Refining an antibody Fv against a PaaX-like C-terminal domain-containing protein

The surface this antibody covers on its target, a PaaX-like C-terminal domain-containing protein, is built mostly from loops. One presents a tryptophan, a tyrosine and two consecutive prolines, interspersed with an aspartate and an asparagine. A neighbouring loop near the start of the chain offers a glutamate and a stretch of accessible backbone.

Target sequence: MVHHLRFFFEAGVDTPLWPEDMASPYGYPCDLARLPISRETRDELARLSEWYQSSIDWDYPPNPSPWSDEESRRFKQQALGALDVLRRELGAGFVVRDESLL

Starting Fv: VH: QVQLQQSGPRLVRPSQTLSLTCAISGDSLGGGISISSWIRQSPSRGLEWLGRTYTGPGNKNDYAVSVKSRITVNPDTSRNQFTLQLNSVTPEDTALYYCARNGKIDGRIVDAFQYWGQGTLVTVSS VL: QSALTQPASVSGSPGQSITISCTGTSSDIGKYDYVSWYQQHPDKAPKVLLYEVSKRPSGVSSRFSGSKSGNTASLTISGLQAEDQADYHCSSLASNKEDVFGGGTKLTVL

A model of the two together, with the target as the first chain:
């Protein structure tokens, strides 16, 4: 069976990897320790998620991101790089849909 | 589909506390940041925003100055609901009370009330 | 007292266009682009038509458009239809982080 996962960053959430539905055996969001990925990849996903939290105006979250255009571009590049590594490590047993809209 | 279902008493005596509950289905209150509000409507005042609660890091509330001394809005993530408490009510608190939640577009919260409960008409009288 | 001023009523015939104004201050409409418009049919909860002045949520007809100049926001409804007969409310974020509403406008389609 092929497992379908979703890749997107969420304000207040510490990982960008999500199952297709809330009843997933991997958790909602995914518990990365239950997936066949390296510690380096888990740490990178956590780092990106923490970095993403700084894109939110926590005084009033609907406000524009405090990130500059340069910071947004750097984040996007690193997030896409992490997604590529994630896809390779998960292999053919998983399909990861990029929903990040970065 | 996200739906908001309200519950609570429809008649409250002056000086008592008005308490209303808004239950959420089709989404999780604790699955990231969310913004939830109470809004009331009367013929004399129209729509009137009362306050909001944020769920997520740095949990906080904003309240309308007109009710700030009397209002509390609380999230309850374990029951997937949030509540309004309005203390020391008077007949001028008689209104149709709505719960509402801000929308999300492309993973970001927008400044708009996209989801509304069905409304609860609360009468404050002796 | 509503913080934002709307006309109490407007009317139009099917197929016409109408505009509803919403006037605030430099502390709300004039300060932020957080203006929203809501449609409310009798005995129903409000439904968002526009947010951030002119943006339409998915599923809202392009017949609804919005604009802002200075302290005044406007909702335009083109190609009026009978089902557009409703109350219309504007809202804005204010500088004290309150949301403020207009008094509402009753649209009659004749």
């Amino acid at each position: 069976m092929v497992h379908h996962l979703r890749f997107f960053f969420e304000a207040g959430v510490d990982t960008p990897l999500w199952p297709e539905d809330m009843a997933s055996p991997y958790g909602y969001p995914c518990d990365l320790a239950r997936l066949p990925i390296s510690r380096e990849t888990r740490d990178e996903l956590a780092r990106l998620s923490e970095w993403y939290q700084s894109s939110i105006d926590w005084d009033y979250p609907p406000n524009p991101s405090p990130w500059s255009d340069e910071e947004s571009r750097r984040f996007k590049q690193q997030a896409l790089g992490a997604l590529d590594v994630l896809r390779r490590e998960l292999g053919a047993g998983f399909v990861v849909r990029d929903e990040s809209l970065l | 589909q996200v739906q908001l279902q309200q519950s609570g008493p429809r008649l409250v005596r002056p000086s008592q506390t008005l308490s209303l509950t808004c239950a959420i289905s089709g989404d999780s209150l604790g699955g990231g940041i969310s913004i939830s509000s109470w809004i009331r409507q009367s013929p004399s005042r129209g729509l009137e925003w009362l306050g909001r609660t944020y769920t997520g890091p740095g949990n906080k509330n904003d309240y309308a100055v007109s009710v700030k001394s009397r209002i509390t809005v609380n999230p309850d993530t374990s029951r997937n609901q949030f509540t309004l408490q309005l203390n020391s009510v008077t007949p001028e608190d008689t209104a149709l009370y709505y719960c509402a939640r801000n929308g999300k577009i492309d993973g970001r919260i927008v400044d708009a009330f996209q989801y509304w409960g069905q409304g609860t008409l609360v009468t404050v009288s002796s | 007292q509503s913080a934002l001023t709307q006309p109490a009523s407007v009317s139009g015939s099917p197929g016409q266009s109408i505009t509803i104004s919403c006037t605030g201050t430099s502390s709300d409409i004039g300060k932020y682009d957080y203006v929203s418009w809501y449609q409310q049919h009798p005995d129903k909860a409000p439904k968002v038509l526009l947010y951030e002045v002119s943006k339409r949520p998915s599923g809202v007809s392009s017949r609804f458009s919005g604009s802002k100049s200075g302290n005044t926001a406007s909702l335009t409804i083109s190609g009026l239809q009978a089902e557009d007969q409703a109350d219309y409310h504007c809202s804005s974020l204010a500088s004290n982080k309150e949301d403020v509403f207009g008094g509402g406008t009753k649209l009659t389609v004749l």

HC and LC mark the binder's heavy and light chains, and residues with neither label belong to the target. Numbering runs sequentially along each chain, without an antibody scheme. All structures and binding effects here are computed predictions, and none is an experimental observation. Each round mutates the baseline, meaning the best design so far, and mutations carry forward only when the variant outperforms it.

Round 1 pairs HC N102Y with HC D111Y, both in CDR-H3. HC Asn102 only grazes Pro62, whereas HC Asp111 hydrogen-bonds to Tyr60 and lies against both Tyr60 and Pro62. The predicted effect is strongly negative. The variant has no reliable bound pose, so there are no new contacts to interpret. Two large rings may crowd the loop, but their separate effects are unknown.

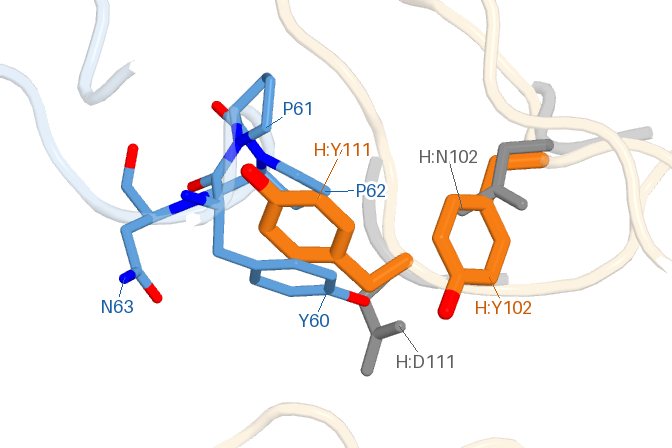
HC D111Y and HC N102Y are laid onto the earlier design's pose, with old side chains in gray, new ones in orange, and target Tyr60, Pro61, Pro62 and Asn63 in blue. The close-ups each come from a single predicted structure, whose polar contacts are dashed; only those that persist from model to model count as bonds in the text.

Round 2 puts HC N102D and HC D111T at the same two positions facing Pro62 and Tyr60. This variant underperforms badly in silico, and again cannot be placed with confidence. Since these replacements are small, bulk alone cannot explain both rounds. The common factor may be removal of the carboxylate that bonds to Tyr60, although HC Asn102 also changes each time.

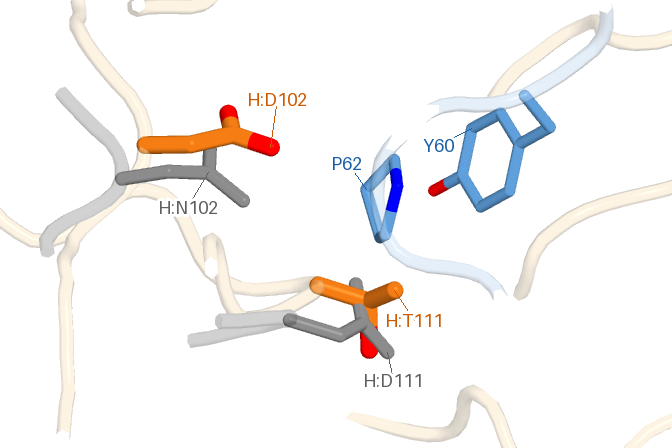
HC D111T and HC N102D are shown beside target Tyr60 and Pro62.

Round 3 tests HC R52Y in CDR-H2, where the arginine just brushes Tyr60. The mutation is predicted to impair binding, and the model finds no convincing docking arrangement. So faint a contact hardly explains the loss; the arginine may help shape the binder's surface around Tyr60.

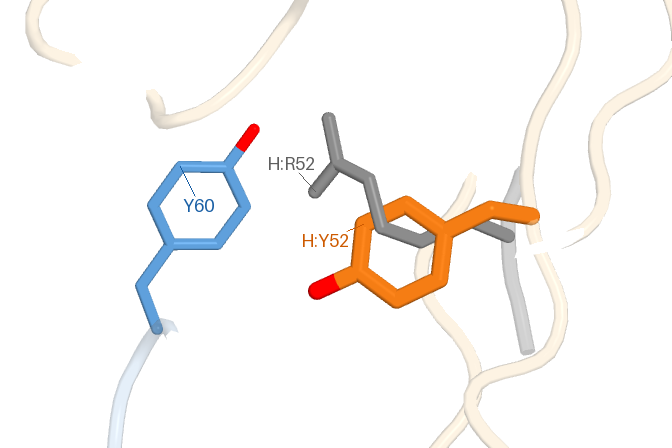
HC R52Y is shown next to target Tyr60.

Round 4 combines HC K60E in CDR-H2 with HC R108A in CDR-H3. HC Lys60 donates a hydrogen bond to the Asp59 backbone, while HC Arg108 skims Ser55, Ile56, Pro61 and Asn63 through Ser65. The predicted effect is neutral. Neither new residue keeps a consistent contact, and HC Tyr54 loses its packing against Tyr60. These two positive charges appear dispensable, at least when changed together.

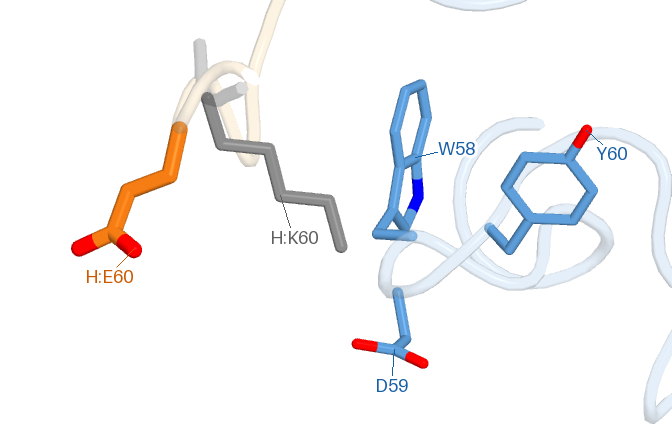
HC K60E is shown with target Trp58, Asp59 and Tyr60.

Round 5 makes LC Y34H in CDR-L1. The tyrosine rests against Tyr60 and Asn63, and hydrogen-bonds to the Asn63 side chain and the backbones of Pro62 and Asn63. The modelled interface improves, and this variant becomes the baseline. LC His34 sits against Pro62 and keeps the bond to Asn63, while giving up the backbone bonds. The smaller ring probably fits this loop more comfortably while still supplying a polar partner, so a longer list of contacts need not mean a better fit.

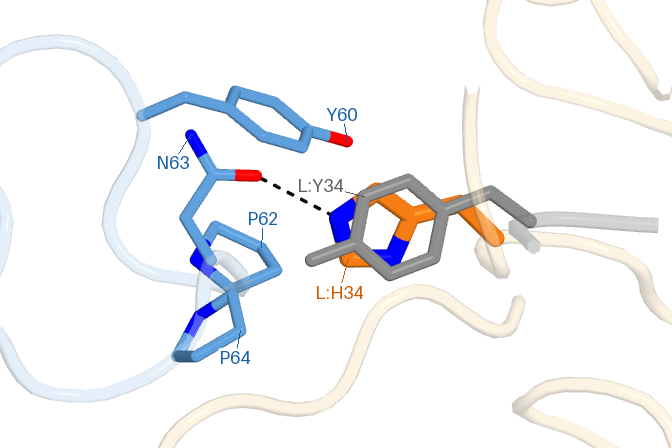
LC Y34H is shown with target Tyr60, Pro62, Asn63 and Pro64.

Round 6 introduces HC G32L in CDR-H1 and HC P57F in CDR-H2. HC Gly32 lies at the fringe of Glu10 through Val13, and HC Pro57 nestles against Gly12 and Trp58. Predicted binding is essentially unchanged. HC Phe57 meets Trp58 and Pro61, while HC Leu32 only brushes Glu10, Val13 and Trp18. Meanwhile HC Ile33 loses its backbone bond to Ala11 and its Pro61 contact, and HC Asp111 comes off Pro62. Any benefit from the added hydrophobic surface may be cancelled by these disturbances.

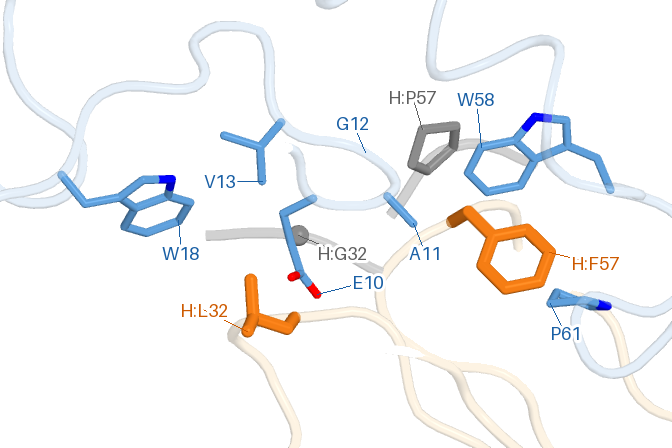
HC P57F and HC G32L are shown with target Glu10 through Val13, Trp18, Trp58 and Pro61.

Round 7 tries HC R52L, replacing an arginine that in the current baseline lies directly against Tyr60. The modelled interface deteriorates. The leucine makes no lasting contact, HC Pro57 leaves Gly12, and HC Lys60 loses a bond to the Trp58 backbone, although HC Arg108 gains one to the Asn63 backbone. With both tyrosine and leucine faring poorly, the position seems to need the reach or polar head of arginine.

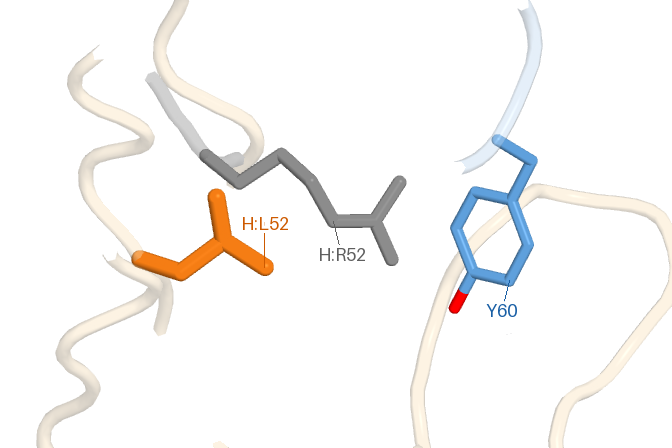
HC R52L is shown next to target Tyr60.

Round 8 places two tryptophans in CDR-H1, HC S28W and HC I33W. HC Ser28 has only marginal contact with Met22 and Tyr28. HC Ile33 fits against Ala11, Trp58 and Pro61, and forms a main-chain hydrogen bond with Ala11. The pair underperforms in silico. HC Trp28 reaches Met22 and HC Trp33 keeps the isoleucine's contacts, but HC Tyr54 loses its hold on Pro61. Crowding near Pro61 is plausible, though either tryptophan could be responsible for the setback.

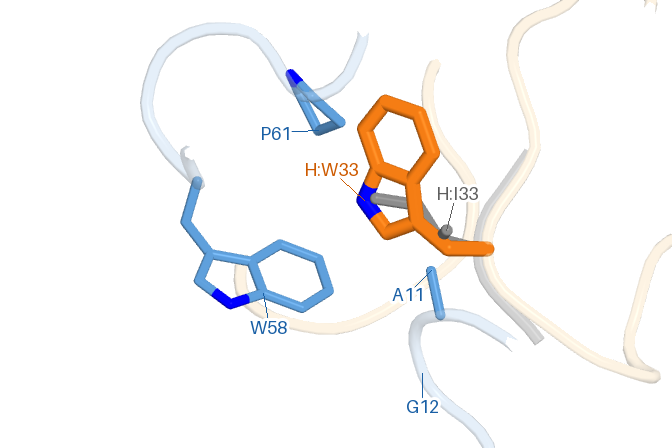
HC I33W is shown with target Ala11, Gly12, Trp58 and Pro61.

Round 9 makes LC K97L in CDR-L3. The lysine forms a salt bridge with Asp59, bonds to its backbone and leans on Tyr60. The variant performs about level with the baseline in silico. Leucine keeps only the Tyr60 contact; elsewhere HC Ile109 settles onto Pro62 and HC Lys60 loses its bond to Trp58. The salt bridge may contribute little net energy, as is common when water competes for the charges.

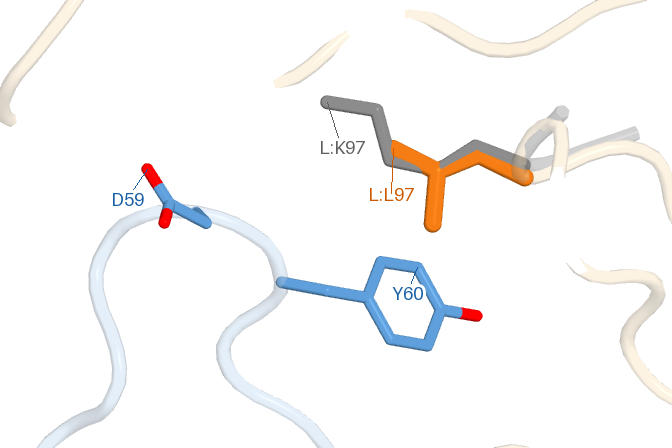
LC K97L is shown beside target Asp59 and Tyr60.

Round 10 tests LC H34F, exchanging the histidine that touches Pro62 and hydrogen-bonds to Asn63. The predicted effect is negative. Phenylalanine contacts Tyr60, Pro62 and Asn63, and HC Ile109 picks up Pro62, but the new ring cannot make the hydrogen bond. Since histidine outperforms both phenylalanine and tyrosine, the site seems to prefer a ring that is compact as well as polar.

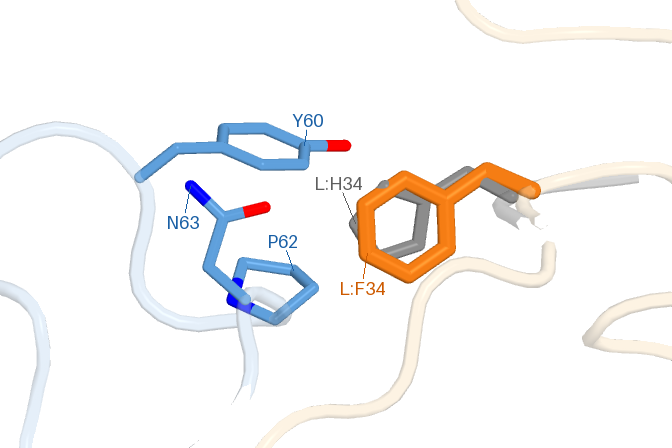
LC H34F is shown with target Tyr60, Pro62 and Asn63.

Round 11 introduces HC G31I in CDR-H1, where the glycine scarcely reaches Glu10, Val13 and Trp18. The mutation is predicted to improve binding and joins LC Y34H in the baseline. HC Ile31 packs against Trp18 and Tyr28. The likely gain is burial of aromatic surface that glycine leaves uncovered, achieved without displacing neighbouring contacts.

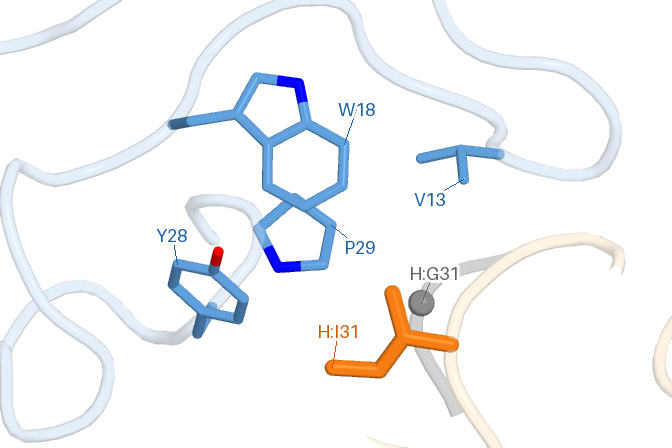
HC G31I is shown with target Val13, Trp18, Tyr28 and Pro29.

Round 12 makes HC I33P, at the residue that bonds to the Ala11 backbone and fits against Ala11, Trp58 and Pro61. The modelled interface deteriorates sharply, leaving no trustworthy pose. Proline has no amide hydrogen to donate and restricts the backbone, so it probably breaks the pairing with Ala11 or distorts CDR-H1.

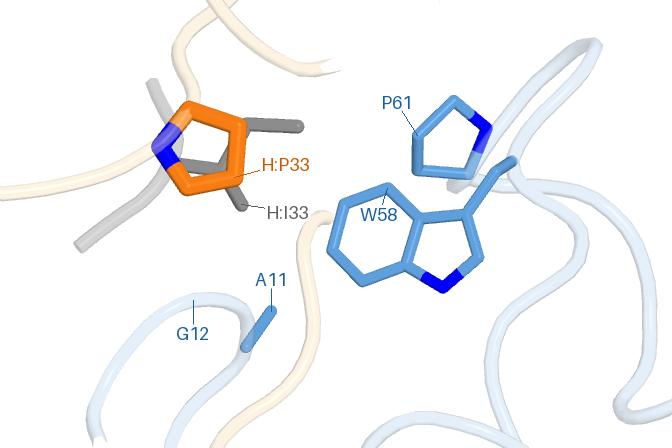
HC I33P is shown with target Ala11, Gly12, Trp58 and Pro61.

Round 13 tries HC I109V in CDR-H3, shortening a side chain in glancing contact with Pro61 and Pro62. The prediction hardly moves. Valine rests on Pro62, and HC Arg108 gains contact with Ile56. Either branched aliphatic residue seems adequate beside the prolines.

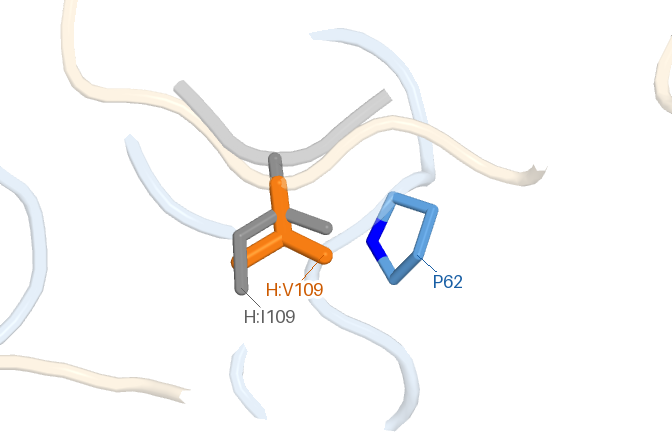
HC I109V is shown next to target Pro62.

Round 14 combines HC I33L in CDR-H1 with HC G107R in CDR-H3. Both old residues make main-chain hydrogen bonds with Ala11, and HC Ile33 also lies against Ala11, Trp58 and Pro61. The variant outperforms the baseline in silico, and both mutations carry forward. HC Leu33 preserves the isoleucine's contacts. HC Arg107 gives up the Ala11 bond but lies along Phe8, forms a salt bridge with Glu99 and bonds to its backbone, despite approaching the like charge of Arg6. HC Ile109 also gains packing against Pro61. The wider footprint is a plausible explanation, but neither mutation is tested alone.

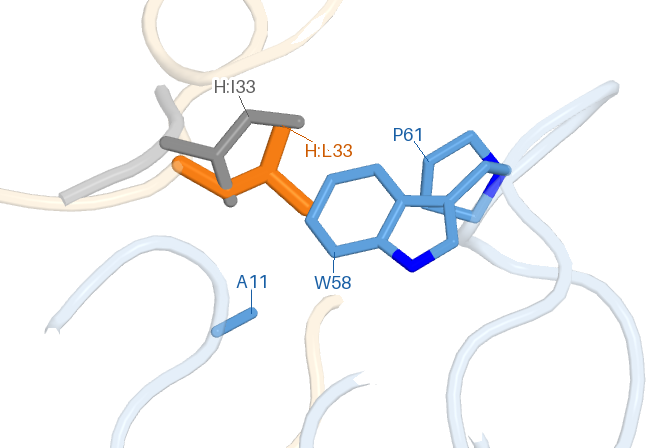
HC I33L is shown with target Ala11, Trp58 and Pro61.

Round 15 makes HC R107L, replacing the arginine that engages Phe8 and Glu99 near Arg6. The predicted effect is neutral, so arginine stays. Leucine keeps the Phe8 contact and adds Ser100 and Leu101. Hydrophobic packing and relief of the repulsion from Arg6 may offset the lost salt bridge, suggesting that covering Phe8 matters more than charge.

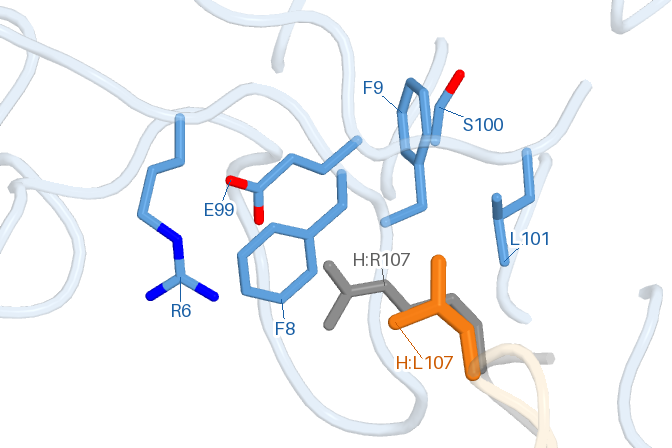
HC R107L is shown with target Arg6, Phe8, Phe9, Glu99, Ser100 and Leu101.

Round 16 tests LC D99N in CDR-L3, where the aspartate sits at the very edge of Tyr60. The modelled interface is no better and no worse. Asparagine is equally peripheral, so the charge here probably matters little.

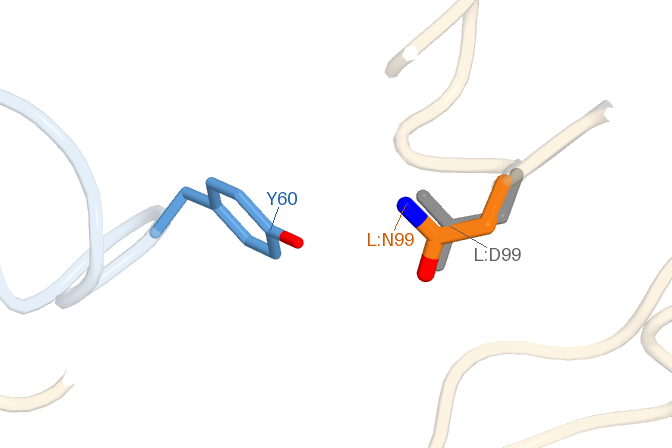
LC D99N is shown next to target Tyr60.

The best design overall is the one from round 14, carrying LC Y34H, HC G31I, HC I33L and HC G107R. It outperforms the starting Fv by a wide margin in silico, and its interface is predicted with confidence.

Final Fv: VH: QVQLQQSGPRLVRPSQTLSLTCAISGDSLGIGLSISSWIRQSPSRGLEWLGRTYTGPGNKNDYAVSVKSRITVNPDTSRNQFTLQLNSVTPEDTALYYCARNGKIDRRIVDAFQYWGQGTLVTVSS VL: QSALTQPASVSGSPGQSITISCTGTSSDIGKYDHVSWYQQHPDKAPKVLLYEVSKRPSGVSSRFSGSKSGNTASLTISGLQAEDQADYHCSSLASNKEDVFGGGTKLTVL

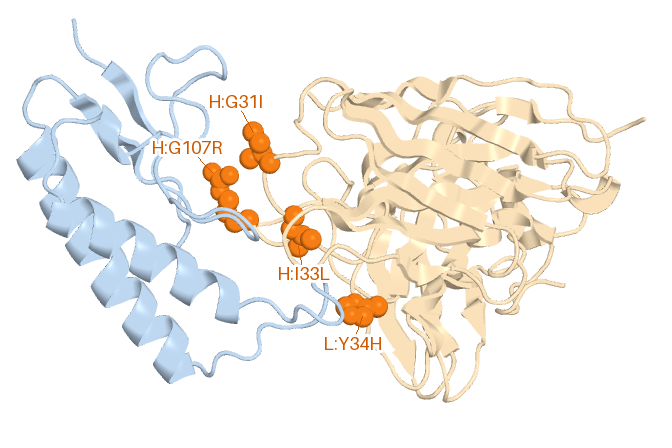
The whole final complex is shown with the target in pale blue, the binder in pale orange, and side chains that differ from the start as orange spheres.

The predictions favor a binder that surrounds the Trp58 to Asn63 loop while pairing with the backbone of Ala11. Around Tyr60 and Pro62, they favor keeping HC Arg52, and HC Asp111 together with HC Asn102, supported by aliphatic residues such as HC Ile35, HC Ile109 and LC Leu93. LC position 34 does best with a compact polar ring that can bond to Asn63. HC position 33 suits leucine or isoleucine against Trp58 and Pro61, with its backbone free to hydrogen-bond.

Beyond that core, the models favor covering nearby aromatic surface, with a branched hydrophobic residue at HC position 31 for Trp18 and Tyr28, and probably arginine or leucine at HC position 107 for Phe8. Charge seems less important at HC positions 60 and 108 and LC positions 97 and 99. The changes predicted to be worth avoiding are proline at HC position 33, paired tryptophans at HC positions 28 and 33, phenylalanine at LC position 34, tyrosine or leucine at HC position 52, and joint replacement of HC Asn102 and HC Asp111.